An arginine on a loop of the target, a bacterial CYTH domain-containing protein, meets three glutamates and an isoleucine from helix 1 of a 92-residue minibinder. Helix 3 of the binder lies across the target's neighbouring strands. All structures and outcomes here come from computer predictions of the interface, and none is measured.

Target: MEIERKYLLDALPEVLPGARVKEIAQGYLPGTRLVERVRRVRDEGEERYFRTIKVGSGVARTEVEEECGALTFEALWPLTEGRRVTKRRHVVSDGALQWEIDEFTDRDLVLAEVELPSAEVVPDLPSWLAPAVVREVTGEAAYVNANLAG

Starting binder: SREEAEERYRRNLEELKEILVEAFRNFARQNGFPGAEPDPDDADNILDKFFELAREVGGELGRFMARLIDKLVKNFLGEDTRLYRKVQRLRR

Predicted structure:
């Protein structure tokens, strides 16, 4: 189970120590009860593709995710027109934590995320990150990718 | 109570049918399968049609569709139900 905190930034941090950059394009297919997403991740010249379907809430919530081939992504991508986000993800290690700084390329937005061992953990902000942080937005619907896309 | 459990099952089944029909339509459009939509009020027909589509498309996508149905029926109705046992039979 992944537990994470999310922060709103006012700009990309001036320094991103040893960052590994991934280019992400993701889109959401039409649906009312299904949240279906396809994602392309480009990392050091390698492309990987992922498909996710989420259904329901609470106890009945269902999620299926798996890596898929390029042909599957290409067939589904046109269906996501008008419901997409694109971003560069800067991955920075800080001790045992891995920070993901999402620099959106389709809008003026920068977010930071970090996965944590438990919900009670409040991480110390790295010195390279802290000056750019506006506030924590963990759990805010406005900053969920599906809602940002459309 | 037993009445409450039966009502929850009926509500979950109605929601599940709507979800599966939507999923069927999405996958059918993706693969150019224009006809033969399931009867939206008939859970058995919905499952039969969905697995027919999954077998027609085959490969990676067909397996993904089968996994999706399995998880949906299991989560909405439970493992100890006739419809989940039907899913297990259809996956073979």
């Amino acid at each position: 189970m992944e537990i994470e905190r999310k922060y709103l930034l006012d700009a990309l941090p001036e320094v991103l120590p040893g960052a590994r950059v991934k280019e992400i394009a993701q889109g959401y297919l039409p649906g009312t009860r299904l949240v279906e997403r396809v994602r392309r991740v480009r990392d050091e010249g390698e492309e990987r593709y992922f498909r996710t379907i989420k259904v329901g809430s609470g106890v009945a919530r269902t999620e299926v995710e798996e890596e898929c081939g390029a042909l599957t992504f290409e067939a589904l991508w046109p269906l996501t027109e008008g419901r997409r986000v694109t971003k560069r993800r800067h991955v920075v290690s800080d001790g045992a934590l891995q920070w993901e700084i999402d620099e959106f390329t389709d809008r003026d937005l920068v977010l930071a995320e970090v996965e944590l061992p438990s919900a009670e953990v409040v991480p110390d902000l790295p010195s390279w990150l802290a000056p750019a942080v506006v506030r924590e937005v963990t759990g805010e619907a406005a900053y969920v990718n599906a809602n940002l896309a459309g | 109570s037993r009445e409450e459990a039966e009502e929850r099952y009926r509500r979950n089944l109605e929601e599940l049918k709507e979800i599966l029909v939507e999923a069927f339509r999405n996958f059918a459009r993706q693969n150019g399968f224009p006809g033969a939509e399931p009867d939206p009020d008939d859970a058995d027909n919905i499952l039969d049609k969905f697995f027919e589509l999954a077998r027609e498309v085959g490969g990676e996508l067909g397996r993904f569709m089968a996994r999706l149905i399995d998880k949906l029926v299991k989560n909405f109705l439970g493992e100890d139900t006739r419809l989940y046992r039907k899913v297990q039979r259809l996956r073979r």

Each variant is compared with the template, the best design so far, which at first is the starting binder. Replacements are always in the binder.

E22->S shortens a helix 1 glutamate that lies against target T32, R33 and L34, hydrogen bonding to the T32 side chain and the backbone of T32 and R33. With E22->S in place, the binder is predicted to underperform the template. No reliable pose emerges; serine is probably too short to reach the loop.

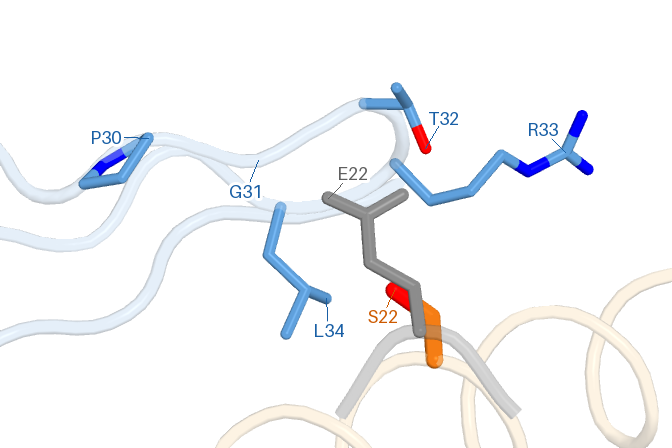
E22->S beside target P30 to L34, with the old side chain gray, the new one orange and target residues blue. Throughout, dashed lines are the polar contacts of just the one model drawn; the text counts only contacts that most of the models share.

Q30->M changes a helix 1 glutamine that hydrogen bonds to target R51 and touches L76. If it is introduced, the computed verdict for binding is impairment. The new contacts are uncertain, but methionine, though similar in size, lacks the amide that likely secures this spot.

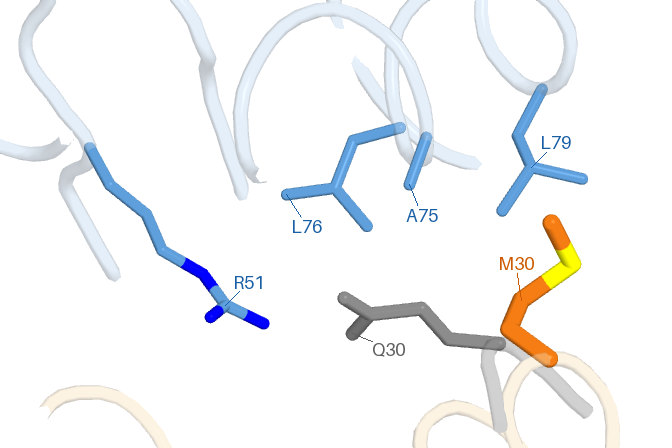
Q30->M, laid onto the earlier design's pose, with target R51, A75, L76 and L79.

E22->T/Q30->D alters both the glutamate on the target's T32 loop and the glutamine on its R51. This variant looks like a worse binder than the template in the prediction, and its placement is unresolved. Both new side chains are polar but shorter, so reach may matter, although their effects cannot be separated.

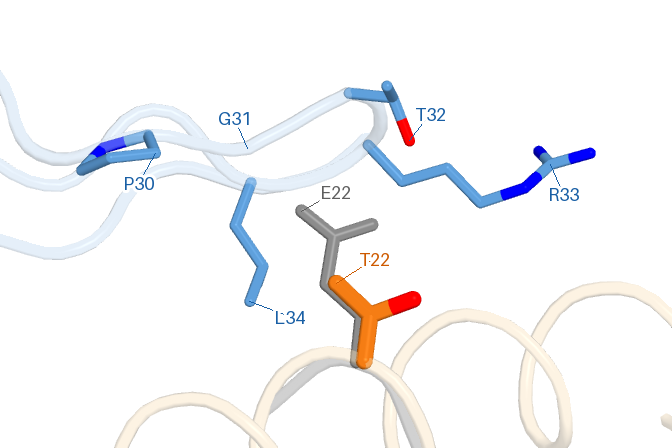
E22->T, laid onto the earlier design's pose, with target P30 to L34.

N75->D puts a charge on a helix 3 position that hydrogen bonds to target T62 and the backbone of target R61. The modelled grip on the target tightens. D75 keeps only the T62 bond, while binder K71 trades a backbone hydrogen bond to target E63 for packing against it. These contacts do not explain the gain, though the negative charge may suit the nearby target R61. N75->D joins the template.

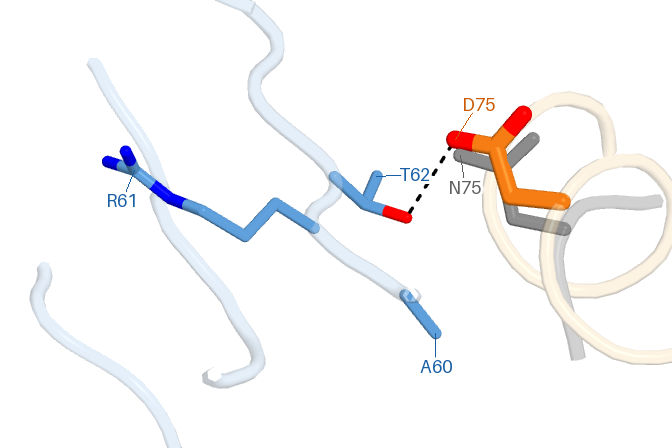
N75->D with target A60, R61 and T62.

E22->M removes a carboxylate that now hydrogen bonds to the backbone of target L34 as well as T32 and R33. The replacement reduces predicted affinity. The binder cannot be placed with confidence. Methionine has length but cannot reproduce those bonds, which suggests that reach alone is insufficient.

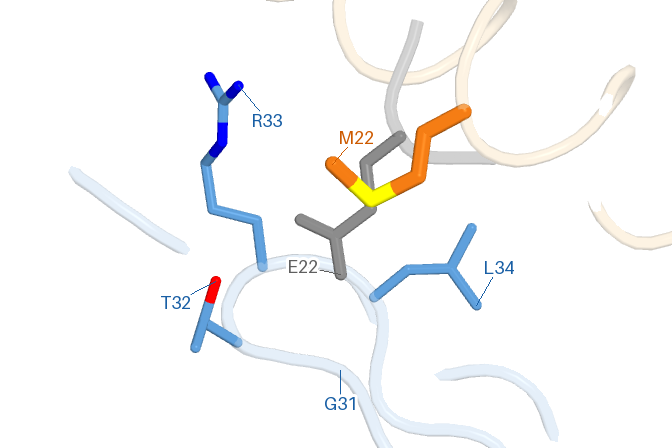
E22->M with target G31, T32, R33 and L34.

L72->Y enlarges a helix 3 leucine resting on target V55 and T62. The mutant should bind far less avidly than the template, according to the prediction. There is no dependable pose to inspect, but a rigid, hydroxyl-bearing ring plausibly crowds a space that fits leucine.

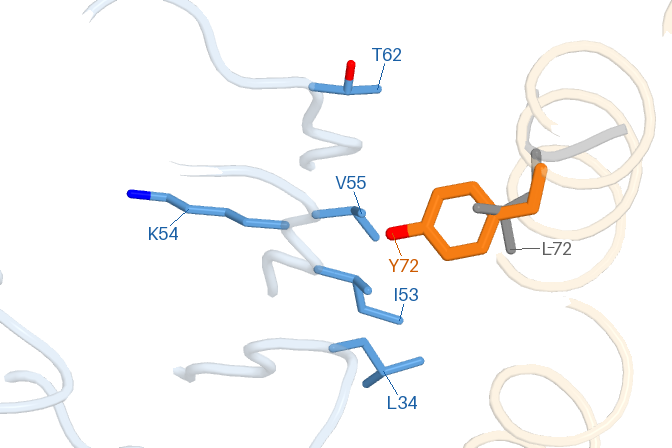
L72->Y with target L34, I53, K54, V55 and T62.

F27->L takes away a helix 1 ring that lies against target R51 and I53. With F27->L in place, the binder is expected to underperform the template. Its position on the target is uncertain. Leucine may fill this space less completely, or give less support to the binder's own fold.

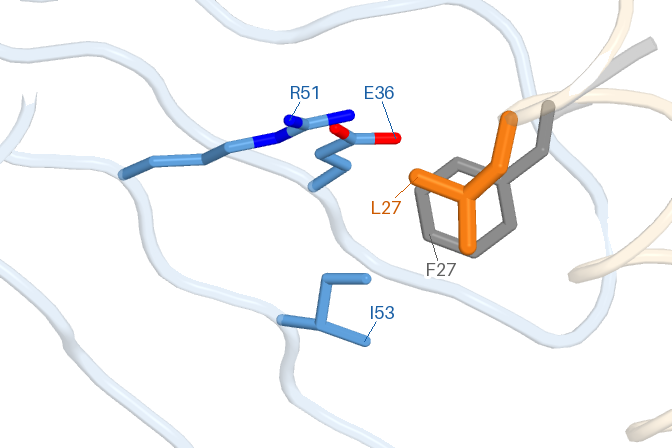
F27->L with target E36, R51 and I53.

L61->R/R67->K changes two helix 3 residues: L61 only grazes target R51, while R67 forms a salt bridge with target E66 and hydrogen bonds to the E65 backbone. If the pair is introduced, the predicted verdict is a large improvement. Binder R61 packs against target T72, and K67 keeps the salt bridge while exchanging the backbone bond for contact with V64. On helix 1, N12 reaches target V59, E15 bonds to target S57 and A23 meets target L34; on helix 3, F76 leaves target V55. The binder may be settling better as a whole, but neither replacement can be credited alone. Both join the template.

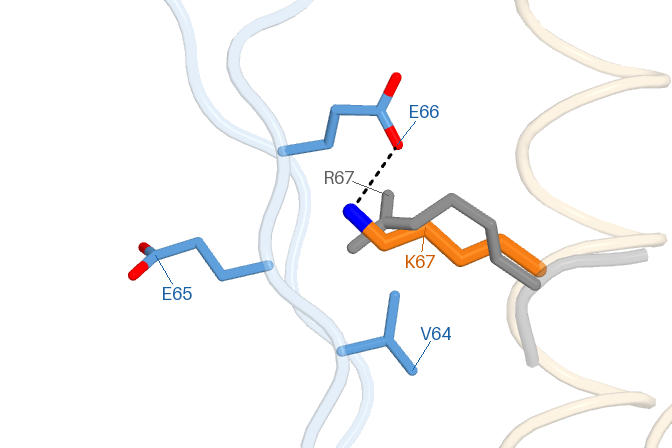
R67->K with target V64, E65 and E66.

Q30->A trims a glutamine that now hydrogen bonds to target E36 and R51 and touches L29, L76 and L79. The computed grip loosens sharply. Alanine just brushes target A75, L76 and L79, and the recent contacts of binder N12, E15 and A23 disappear. Contacts gained with target P30, G31 and V55 do not compensate. An amide can donate a hydrogen bond to glutamate while accepting one from arginine, which is probably why glutamine suits this spot.

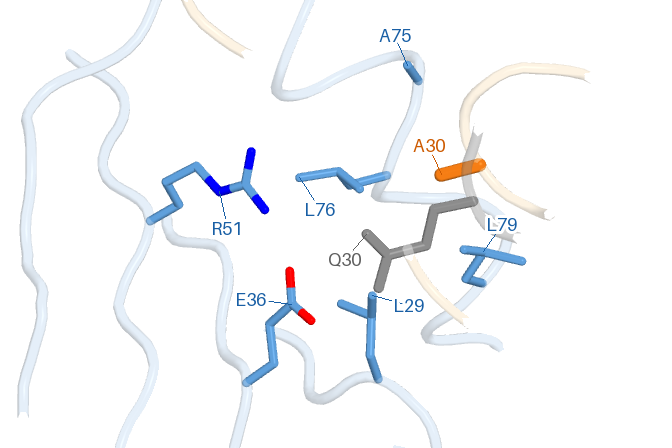
Q30->A with target L29, E36, R51, A75, L76 and L79.

E15->Y/Q30->K replaces that glutamine along with a helix 1 glutamate that pairs with target R33 and bonds to S57. The variant is modelled as a far worse binder than the template, without a trustworthy pose. Tyrosine cannot form the salt bridge and lysine may repel target R51; either could be responsible.

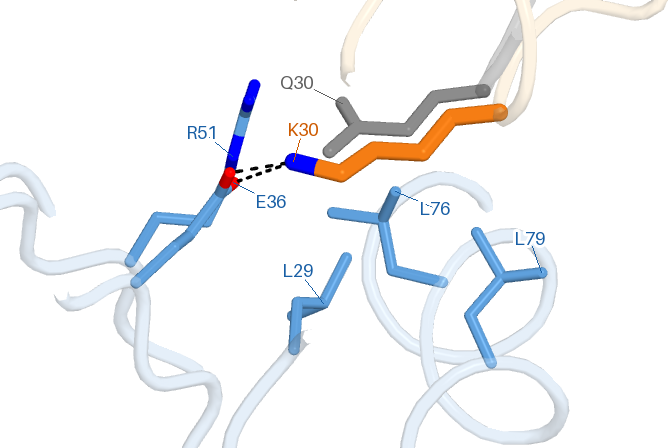
Q30->K with target L29, E36, R51, L76 and L79.

E22->Q/Q30->F neutralizes the glutamate on the target's T32 loop and puts a ring where glutamine bonds to target E36 and R51. The double replacement greatly reduces predicted affinity and leaves the binding geometry unclear. Phenylalanine cannot make the amide's bonds, and glutamine may hold the loop less well than a carboxylate, but the share of each is unknown.

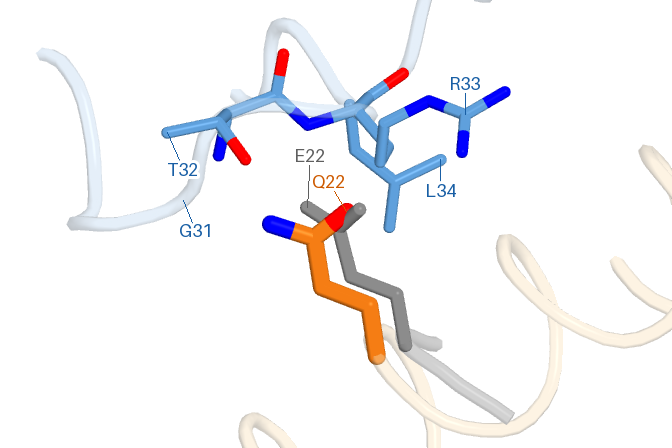
E22->Q with target G31, T32, R33 and L34.

G62->A adds a methyl group at a helix 3 position with no stable target contact. The mutant is expected to bind more avidly than the template. A62 has no stable contact either, but binder F64 now also touches target T52 and E65, and binder M65 reaches target I53. Binder A23, F27 and Q30 lose contact with target L34, I53 and L29, respectively. Alanine favors a helix more than glycine does, so the gain may come indirectly from a steadier helix 3. G62->A joins the template.

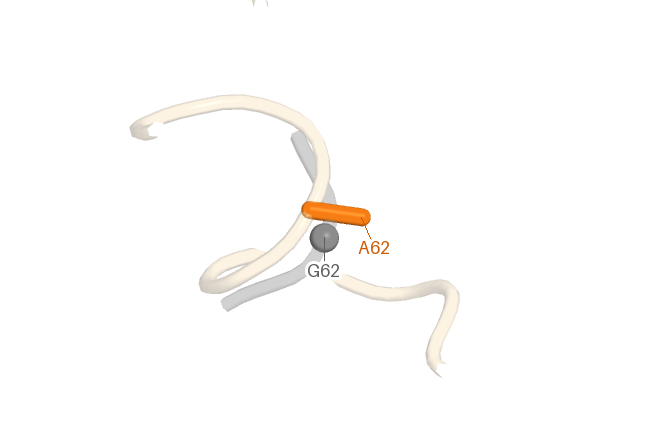
G62->A, with no target residue close enough to be drawn.

R61->M/F76->Y changes the binder arginine that touches and hydrogen bonds to target T72, and the helix 3 ring on target V59 and A60. With both in place, the binder roughly matches the template in the prediction, and the template is kept. M61 rests on target T72 and L76, and Y76 on A60 alone. Binder N12 leaves target V59, and E15 loses its S57 bond and its packing against R33. The new nonpolar contact may offset these losses, or both positions may be tolerant.

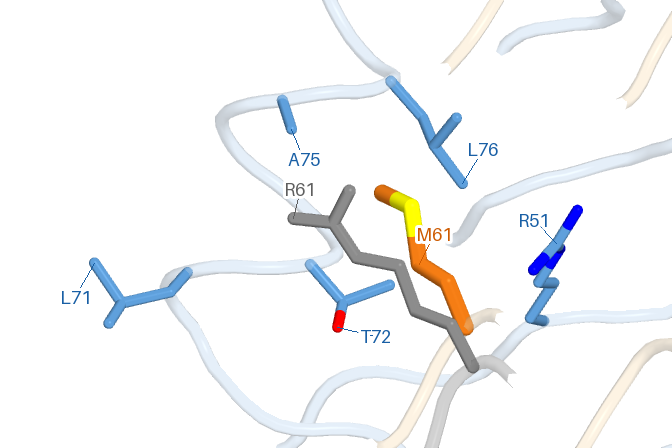
R61->M with target R51, L71, T72, A75 and L76.

E22->M returns on the current template, where the glutamate still bonds along target T32, R33 and L34. The computed verdict for binding is impairment. Methionine touches only R33, and binder R61 loses its hydrogen bond to target T72. The missing loop bonds are the likely cause, consistent with the other replacements of E22.

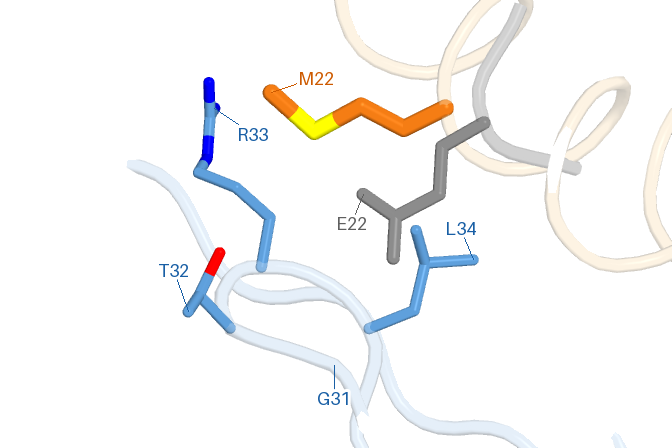
E22->M beside target G31 to L34.

E15->D/M65->L shortens the glutamate on target R33 and S57 and swaps the methionine on target I53 for a branched side chain. In the model, this variant looks like a worse binder than the template. D15 retains only the R33 salt bridge, and L65 has no lasting target contact. Binder R61 also leaves target T72, and F64 leaves target T52. Lost reach at either position could account for the result.

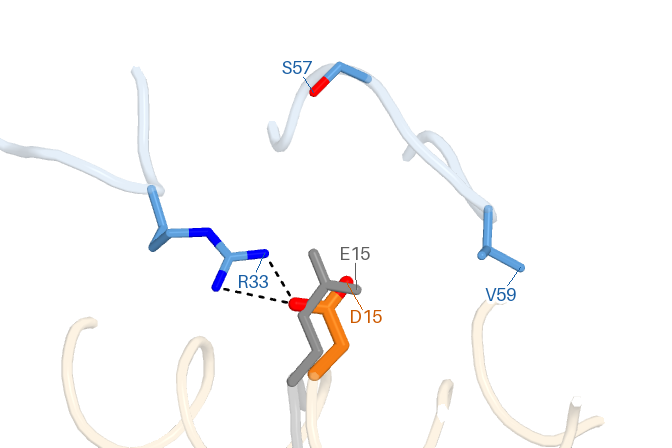
E15->D with target R33, S57 and V59.

The best design carries L61->R/G62->A/R67->K/N75->D. It has a confidently modelled interface and is predicted to bind far better than the starting binder.

Final binder: SREEAEERYRRNLEELKEILVEAFRNFARQNGFPGAEPDPDDADNILDKFFELAREVGGERARFMAKLIDKLVKDFLGEDTRLYRKVQRLRR

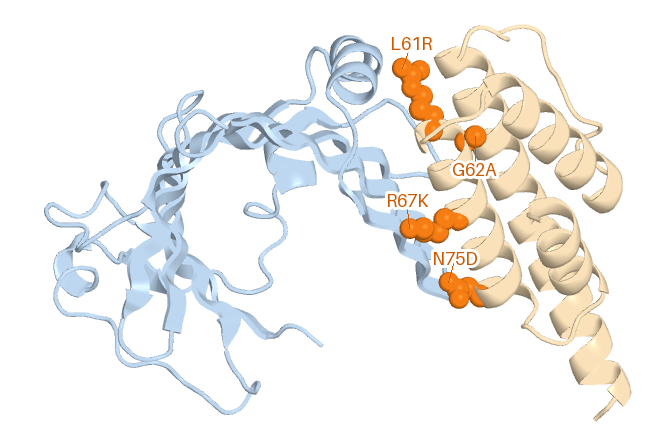
The final complex, with the target pale blue, the binder pale orange and side chains that differ from the start as orange spheres.

On helix 1, the predictions favor long polar side chains: glutamate at 22 for the backbone of the target's T32 to L34 loop, glutamine at 30 to bridge target E36 and R51, and glutamates at 15 and 18 for target R33. On helix 3, nonpolar F64, M65, L68 and L72 cover target I53, V55 and V64. Around them, the favored design has R61 on target T72 and K67 on target E66, introduced only as a pair, along with D75 on target T62 and a helix-favoring alanine at 62. Binder E18, F64 and L68 are never varied, so their roles rest on contacts alone. The predictions argue against short or nonpolar side chains at binder positions 22 and 30, leucine in place of F27, and especially tyrosine in place of L72.